Interviewer: The target is a PqqD family protein from Lachnospiraceae, possibly one domain of it.

Target sequence: METCRRVKIAVRRHVMYKRRERPYQKIKNDTRTLVLAGDQKSIIILNETAFVIWETCDGLNLRELVKKILELYKLPEEEYQATIENDCQNILTYLAENGLIKEYH

Starting binder: MEIEFFNPEGEELDIDERDIRKLLDLAGLDYEVHREDDRVEIVVKIGDEEYVIRAEIEGENDFYAKIKLYTPEELEQ

A model of the two together, with the target as the first chain:
Amino acid sequence: METCRRVKIAVRRHVMYKRRERPYQKIKNDTRTLVLAGDQKSIIILNETAFVIWETCDGLNLRELVKKILELYKLPEEEYQATIENDCQNILTYLAENGLIKEYH
Amino acid sequence: MEIEFFNPEGEELDIDERDIRKLLDLAGLDYEVHREDDRVEIVVKIGDEEYVIRAEIEGENDFYAKIKLYTPEELEQ
């Protein structure tokens, strides 16, 4: 009866991200960007970091993305890896919720 | 012409109506701009439905925020 619970295989799936092409427009005199959500029922305002993550994530898993972001901003991994990983995960979750990316394996 | 948006703390976000119109043009959506009193509304046609963009923002943090499009039904009081 409890056999299924005893065998919990920690299979690590490498969730990959697929960027969805969406209409976007940079806000004049601002660093933020307007993006039409996947269902077309909202306009998402992304800051520069979130926009870069959206443009960069295609075909990557989280670890690869974090590495690219650290390189792009010239941030030392030892100091910033955890912060960037947390920010990337939060941003990727939001992007997926609004149809700007898809997750796949 | 500018549409003024406010974050949850009441601070004005300077989003120009022209930037919204450029986004809608890029999306290939039909829209009309209506000015009534001191308000600007943009009515967007998506399929057979019409949606209204009002000057308000949902959900904001350092990374993202959202401007919601409303059906006429959602705007009724």

Designer: All structures and binding changes here are computed predictions, not measurements.

Interviewer: The first trial is Leu23Thr + Tyr64Leu + Lys68Ala. Binder Leu23 nestles among target Pro23, Tyr24, Gln25, Leu34 and Ile43, Tyr64 meets target Tyr94, and Lys68 grazes target Lys41 and Ser42. How does computed affinity respond?

Designer: Predicted affinity falls sharply, and no reliable bound arrangement emerges. Shrinking the well-surrounded Leu23 may contribute, but the replacements can't be separated.

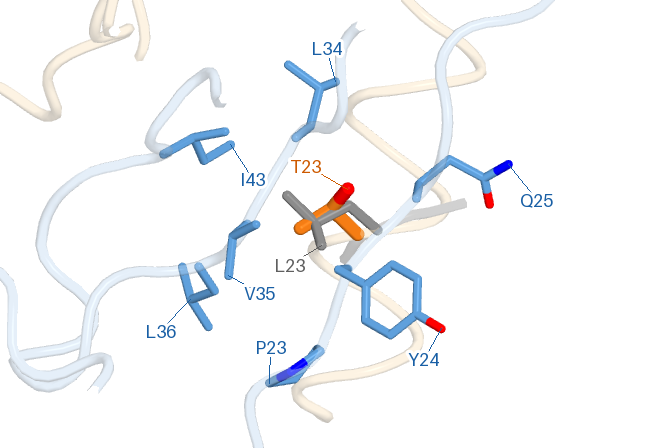
Leu23Thr near target Pro23, Leu34 and Ile43, with the old side chain gray, the new one orange and target residues blue. Here and below, any dashes link polar atoms that lie close in one sampled model; the description keeps to bonds found in a majority of the models.

Interviewer: Binder Ala65 touches target Ile45 and hydrogen-bonds to it, backbone to backbone. Is Ala65Gln predicted to bind better or worse?

Designer: Better, by prediction, so it becomes the best design so far. Gln65 keeps both contacts, while binder Tyr64 gains target Ile91 and binder Phe63 stops packing against target Asn47. The contacts offer no clear explanation.

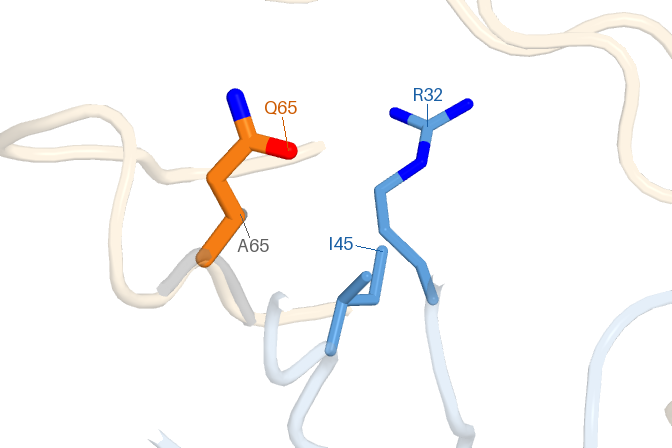
Ala65Gln beside target Arg32 and Ile45.

Interviewer: Is the modelled interaction reinforced by Tyr31Ile + Phe63Ala? Binder Tyr31 has no lasting contact, while Phe63 lies against target Thr49, Asp87 and Ile91.

Designer: No, it is predicted to weaken. Ala63 retains the backbone bond to target Asn47 but otherwise touches only Ile91. Leaving that patch uncovered may be the cost, though Tyr31Ile could also matter.

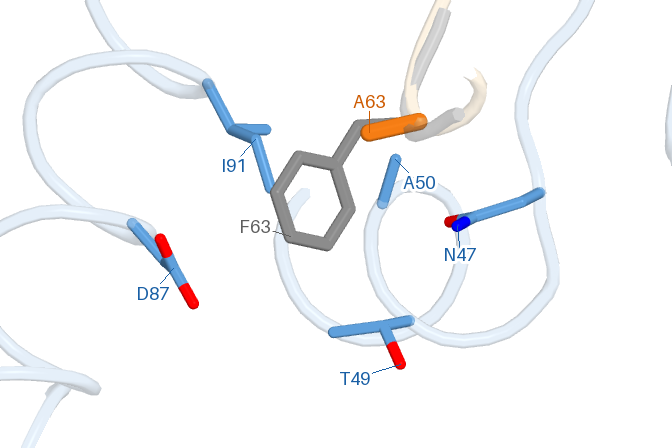
Phe63Ala near target Thr49, Asp87 and Ile91.

Interviewer: What does Ile15Val + Leu69Phe do to expected affinity? Binder Ile15 touches target Ile27 and Leu34, and Leu69 touches target Lys41, Ser42 and Ile43.

Designer: It raises predicted affinity, and both replacements carry forward. Val15 keeps only Leu34, but Phe69 adds target Leu36 and Gln40, and binder Asp14 gains a salt bridge to target Lys28. The ring's wider coverage plausibly helps.

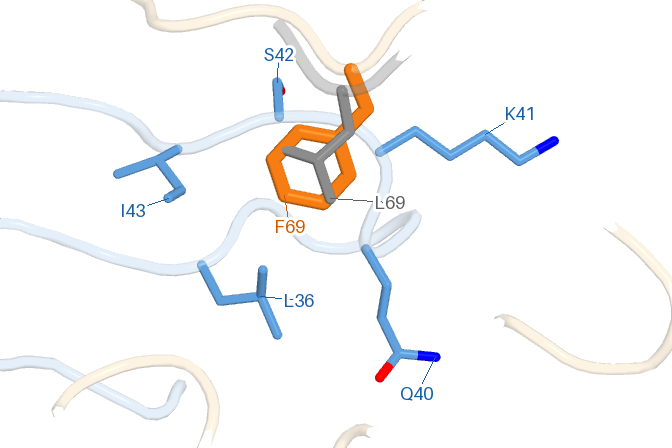
Leu69Phe among target Leu36, Gln40, Lys41, Ser42 and Ile43.

Interviewer: Ala27, in the binder's first helix, rests on target Pro23. Is Ala27Arg expected to be stronger or weaker than the best design so far?

Designer: Much weaker in the prediction. Arginine reaches target Leu36 and hydrogen-bonds to Gln40, but binder Val15, Leu23 and Leu29 each lose a contact. Its bulk probably disturbs the surrounding packing.

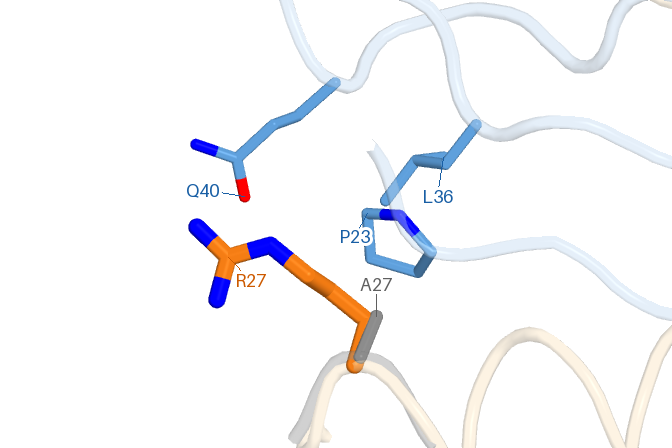
Ala27Arg near target Pro23, Leu36 and Gln40.

Interviewer: Evaluate Phe63Ala + Phe69Leu. These binder rings cover the patches around target Ile91 and Leu36, respectively.

Designer: Computed affinity drops steeply. Ala63 keeps only its backbone bond, and Leu69 falls short of target Leu36 and Gln40. Lost coverage at either site could be responsible.

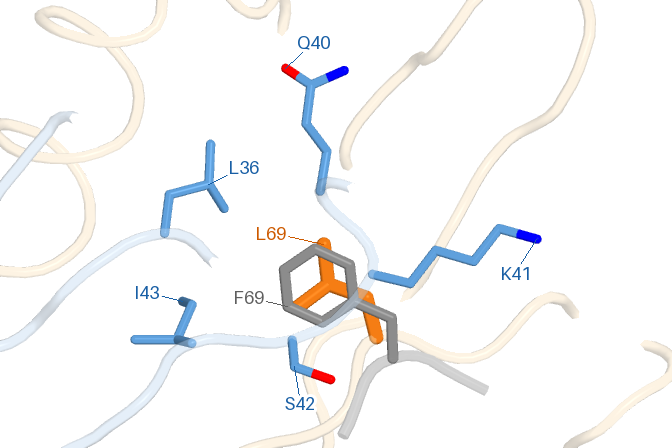
Phe69Leu beside target Leu36, Gln40 and Ile43.

Interviewer: Take Phe63Leu alone, replacing the binder ring against target Thr49, Asp87 and Ile91. Is the prediction better or worse?

Designer: Far worse, as modelled. Leucine holds Ile91 and the backbone bond but loses Thr49 and Asp87. In this design, a smaller hydrophobic side chain apparently cannot fill the ring's space.

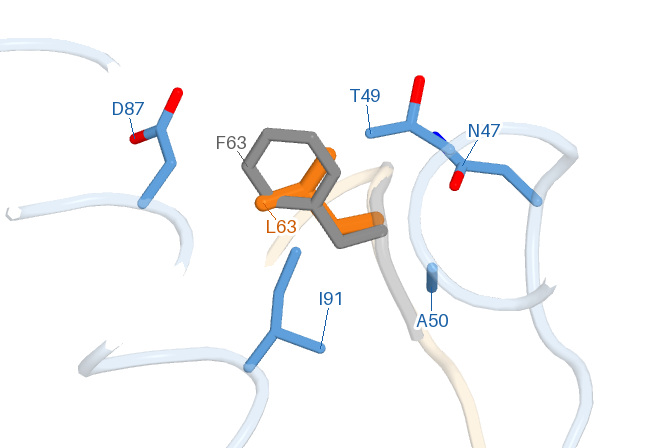
Phe63Leu near target Thr49, Asp87 and Ile91.

Interviewer: Ile67, in the binder's fourth strand, pairs its backbone with target Ile43 and leans on target Ile45. Is Ile67Gln expected to reinforce the interaction?

Designer: No, predicted binding is badly undermined, with no dependable placement of the binder. A polar amide probably suits this greasy surface poorly, and glutamine favors strands less than isoleucine does.

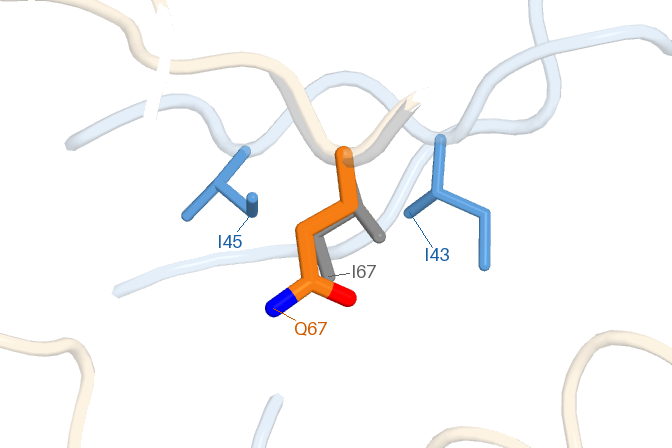
Ile67Gln beside target Ile43 and Ile45.

Interviewer: Binder Leu26 contacts target Pro23. What does Leu26Met do?

Designer: It leaves expected affinity about unchanged and isn't kept. Methionine still touches Pro23, suggesting either hydrophobic side chain serves, although binder Asp14 loses its salt bridge.

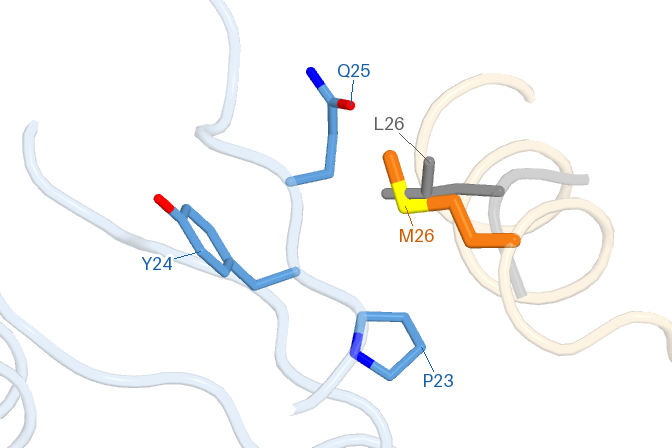
Leu26Met near target Pro23, Tyr24 and Gln25.

Interviewer: Is Asp14Val + Leu23His modelled as stronger or weaker? Binder Asp14 pairs with target Lys28, and Leu23 sits among target Pro23, Tyr24, Gln25, Leu34 and Ile43.

Designer: It is predicted to be far weaker. Val14 makes no stable contact. His23 loses Gln25 but adds target Val35 and a hydrogen bond to the Leu36 backbone. The salt bridge vanished harmlessly with Leu26Met, so I suspect the polar ring in a largely hydrophobic site.

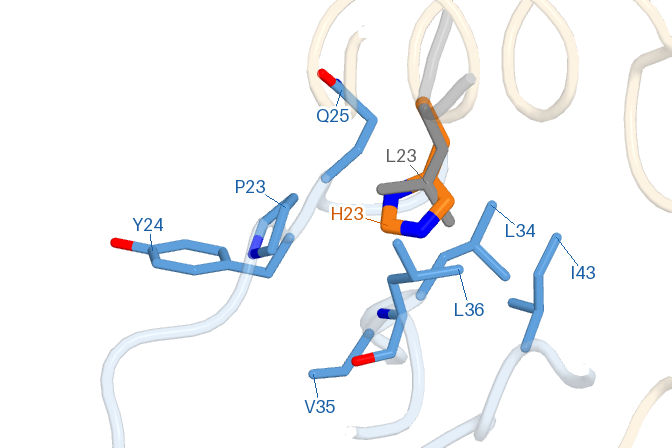
Leu23His among target Pro23, Leu34, Val35, Leu36 and Ile43.

Interviewer: Binder Lys66 lies along target Ser42 and Ile44 and hydrogen-bonds to Asn98. How does Lys66Leu affect computed affinity?

Designer: There is no discernible predicted effect, so Lys66 stays. Leucine keeps only Ser42, while binder Asp19 and Ile67 gain contacts. The Asn98 bond seems dispensable.

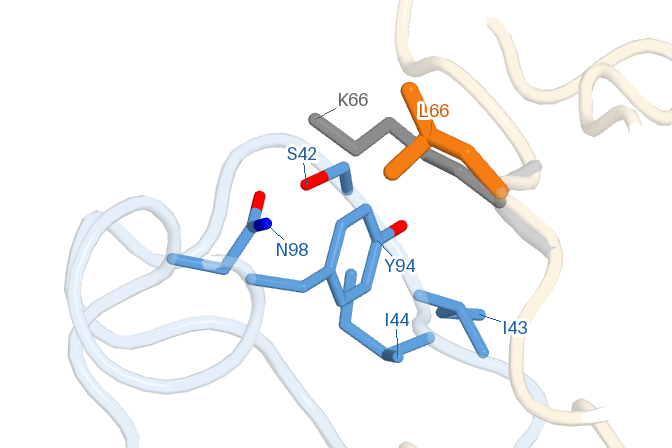
Lys66Leu near target Ser42, Ile44 and Asn98.

Interviewer: Is Asp25Glu + Asp62Pro + Phe63Ala predicted to bind better or worse? Binder Asp25 has no regular partner, Asp62 bonds to target Arg32 and Asn47, and Phe63 covers target Thr49, Asp87 and Ile91.

Designer: Better in the prediction, and all three carry forward. Glu25 stays unengaged, Pro62 only brushes Asn47, and Ala63 keeps just its backbone bond. However, binder Phe6 now meets target Asp87 and Ile91, and binder Phe5 meets target Ile84. These rings seem to take over for Phe63, which could explain why alanine works here. Proline may reshape the loop, but no replacement can be credited alone.

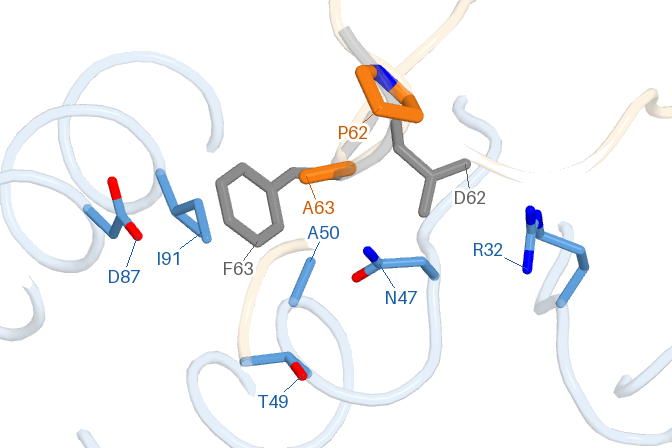
Asp62Pro and Phe63Ala near target Arg32, Asn47, Asp87 and Ile91.

Interviewer: Is Glu12Pro + Ala27Arg + Tyr64Phe expected to reinforce the interaction? Binder Glu12 has no persistent contact, Ala27 touches target Pro23, and Tyr64 touches target Ile91 and Tyr94.

Designer: No, modelled binding weakens greatly. Pro12 remains unengaged, Phe64 keeps both partners, and Arg27 again reaches target Leu36 and Gln40. Arginine is a suspect given its earlier result, though the others may contribute.

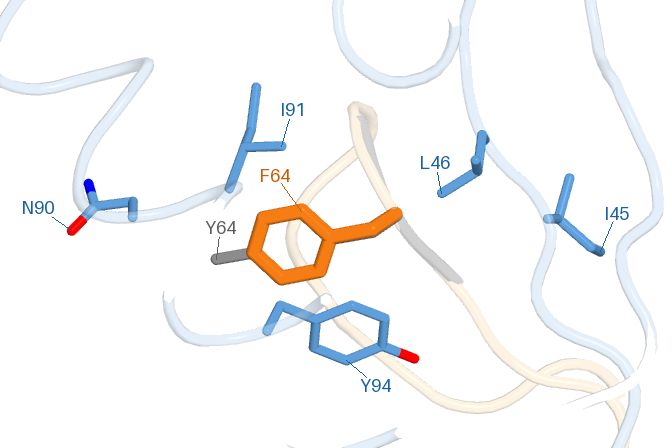
Tyr64Phe beside target Ile91 and Tyr94.

Interviewer: What does Phe69Leu do by itself? The binder ring spans target Leu36 and Gln40 through Ile43.

Designer: It lowers predicted affinity sharply. Leucine preserves the backbone bond to target Lys41 but loses Leu36 and Gln40. This isolated change supports the idea that the ring's reach matters.

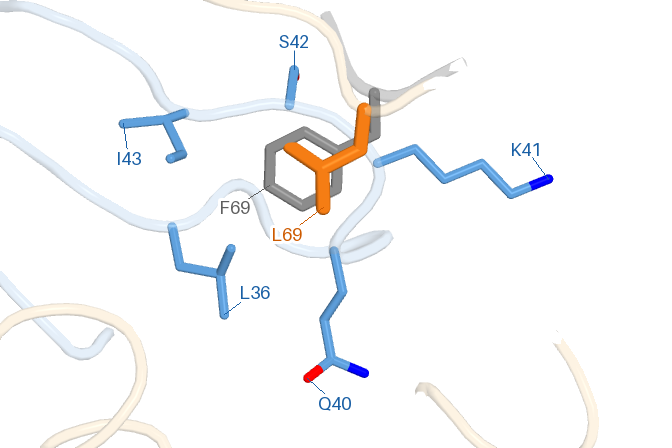
Phe69Leu against target Leu36, Gln40, Lys41, Ser42 and Ile43.

Interviewer: Is Tyr31Ile + Tyr64Phe predicted to be stronger or weaker? Binder Tyr31 makes no consistent contact, and Tyr64 rests on target Ile91 and Tyr94.

Designer: Much weaker, as computed. Ile31 stays unengaged, Phe64 loses Ile91, and binder Phe5 and Phe6 lose their contacts with target Ile84, Asp87 and Ile91. Either the missing hydroxyl or a change within the binder's fold might unsettle those rings.

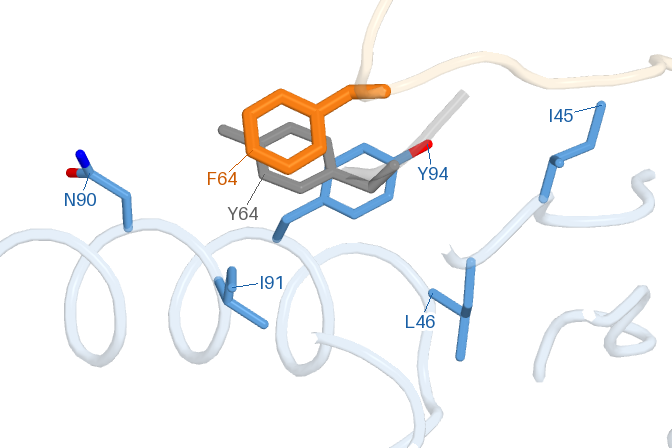
Tyr64Phe near target Asn90, Ile91 and Tyr94.

Interviewer: Evaluate Phe5Ile + Leu13Tyr + Asp19Ser. Binder Phe5 touches target Tyr73, Leu75 and Ile84, Leu13 touches target Ile27, Arg32 and Ile45, and Asp19 touches target Ile27.

Designer: Predicted affinity decreases greatly. Ser19 hydrogen-bonds to the backbone of target Lys28, but Ile5 and Tyr13 both disengage, and binder Phe6 loses target Ile91. Lost hydrophobic packing is the likely cause, though no single replacement can be blamed.

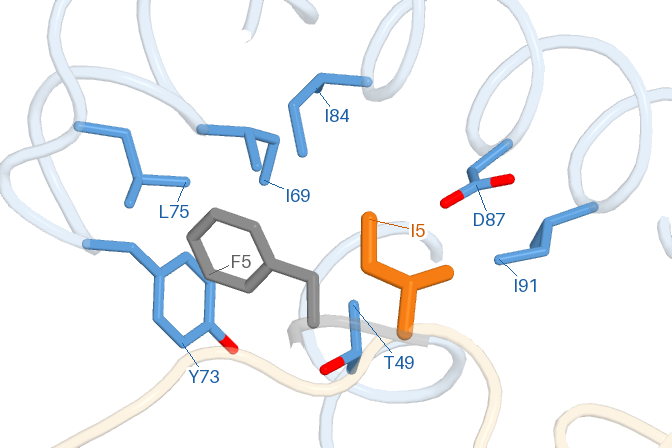
Phe5Ile near target Tyr73, Leu75 and Ile84.

Interviewer: Which design is best overall?

Designer: The one from trial 12, carrying Ile15Val + Asp25Glu + Asp62Pro + Phe63Ala + Ala65Gln + Leu69Phe. It is predicted to bind far better than the start, with a confidently modelled interface.

Final binder: MEIEFFNPEGEELDVDERDIRKLLELAGLDYEVHREDDRVEIVVKIGDEEYVIRAEIEGENPAYQKIKFYTPEELEQ

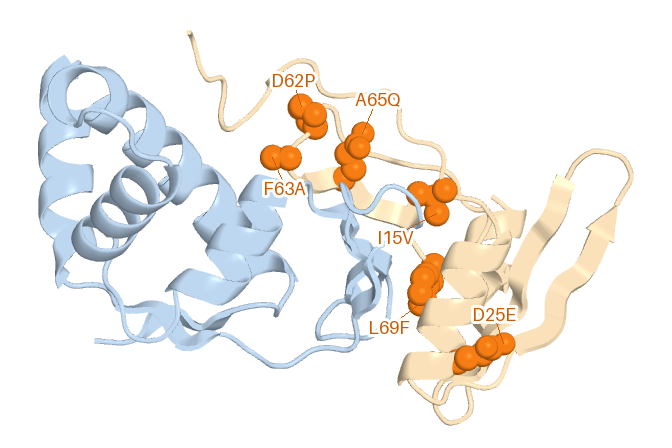
The final complex, with the target pale blue, the binder pale orange and side chains that differ from the start as orange spheres.

Interviewer: What does this target want from a binder?

Designer: The predictions favor backbone pairing of binder positions 63, 65, 67 and 69 with target Asn47, Ile45, Ile43 and Lys41, supported by hydrophobic packing. On the binder, they favor glutamine over alanine at 65, isoleucine at 67, phenylalanine at 69 and a small residue at 27. The target patch around Asp87 and Ile91 seems to need an aromatic ring, from binder Phe63 or Phe6. Binder Phe5, Leu13, Leu23, Tyr31 and Tyr64 look worth keeping, though they were only changed in combinations, while 26 and 66 tolerate the replacements tried.

The predictions argue against polar side chains at binder 23 or 67, arginine at 27, and removing an interface ring with nothing to take its place. An added hydrogen bond does not appear to make up for disturbed packing.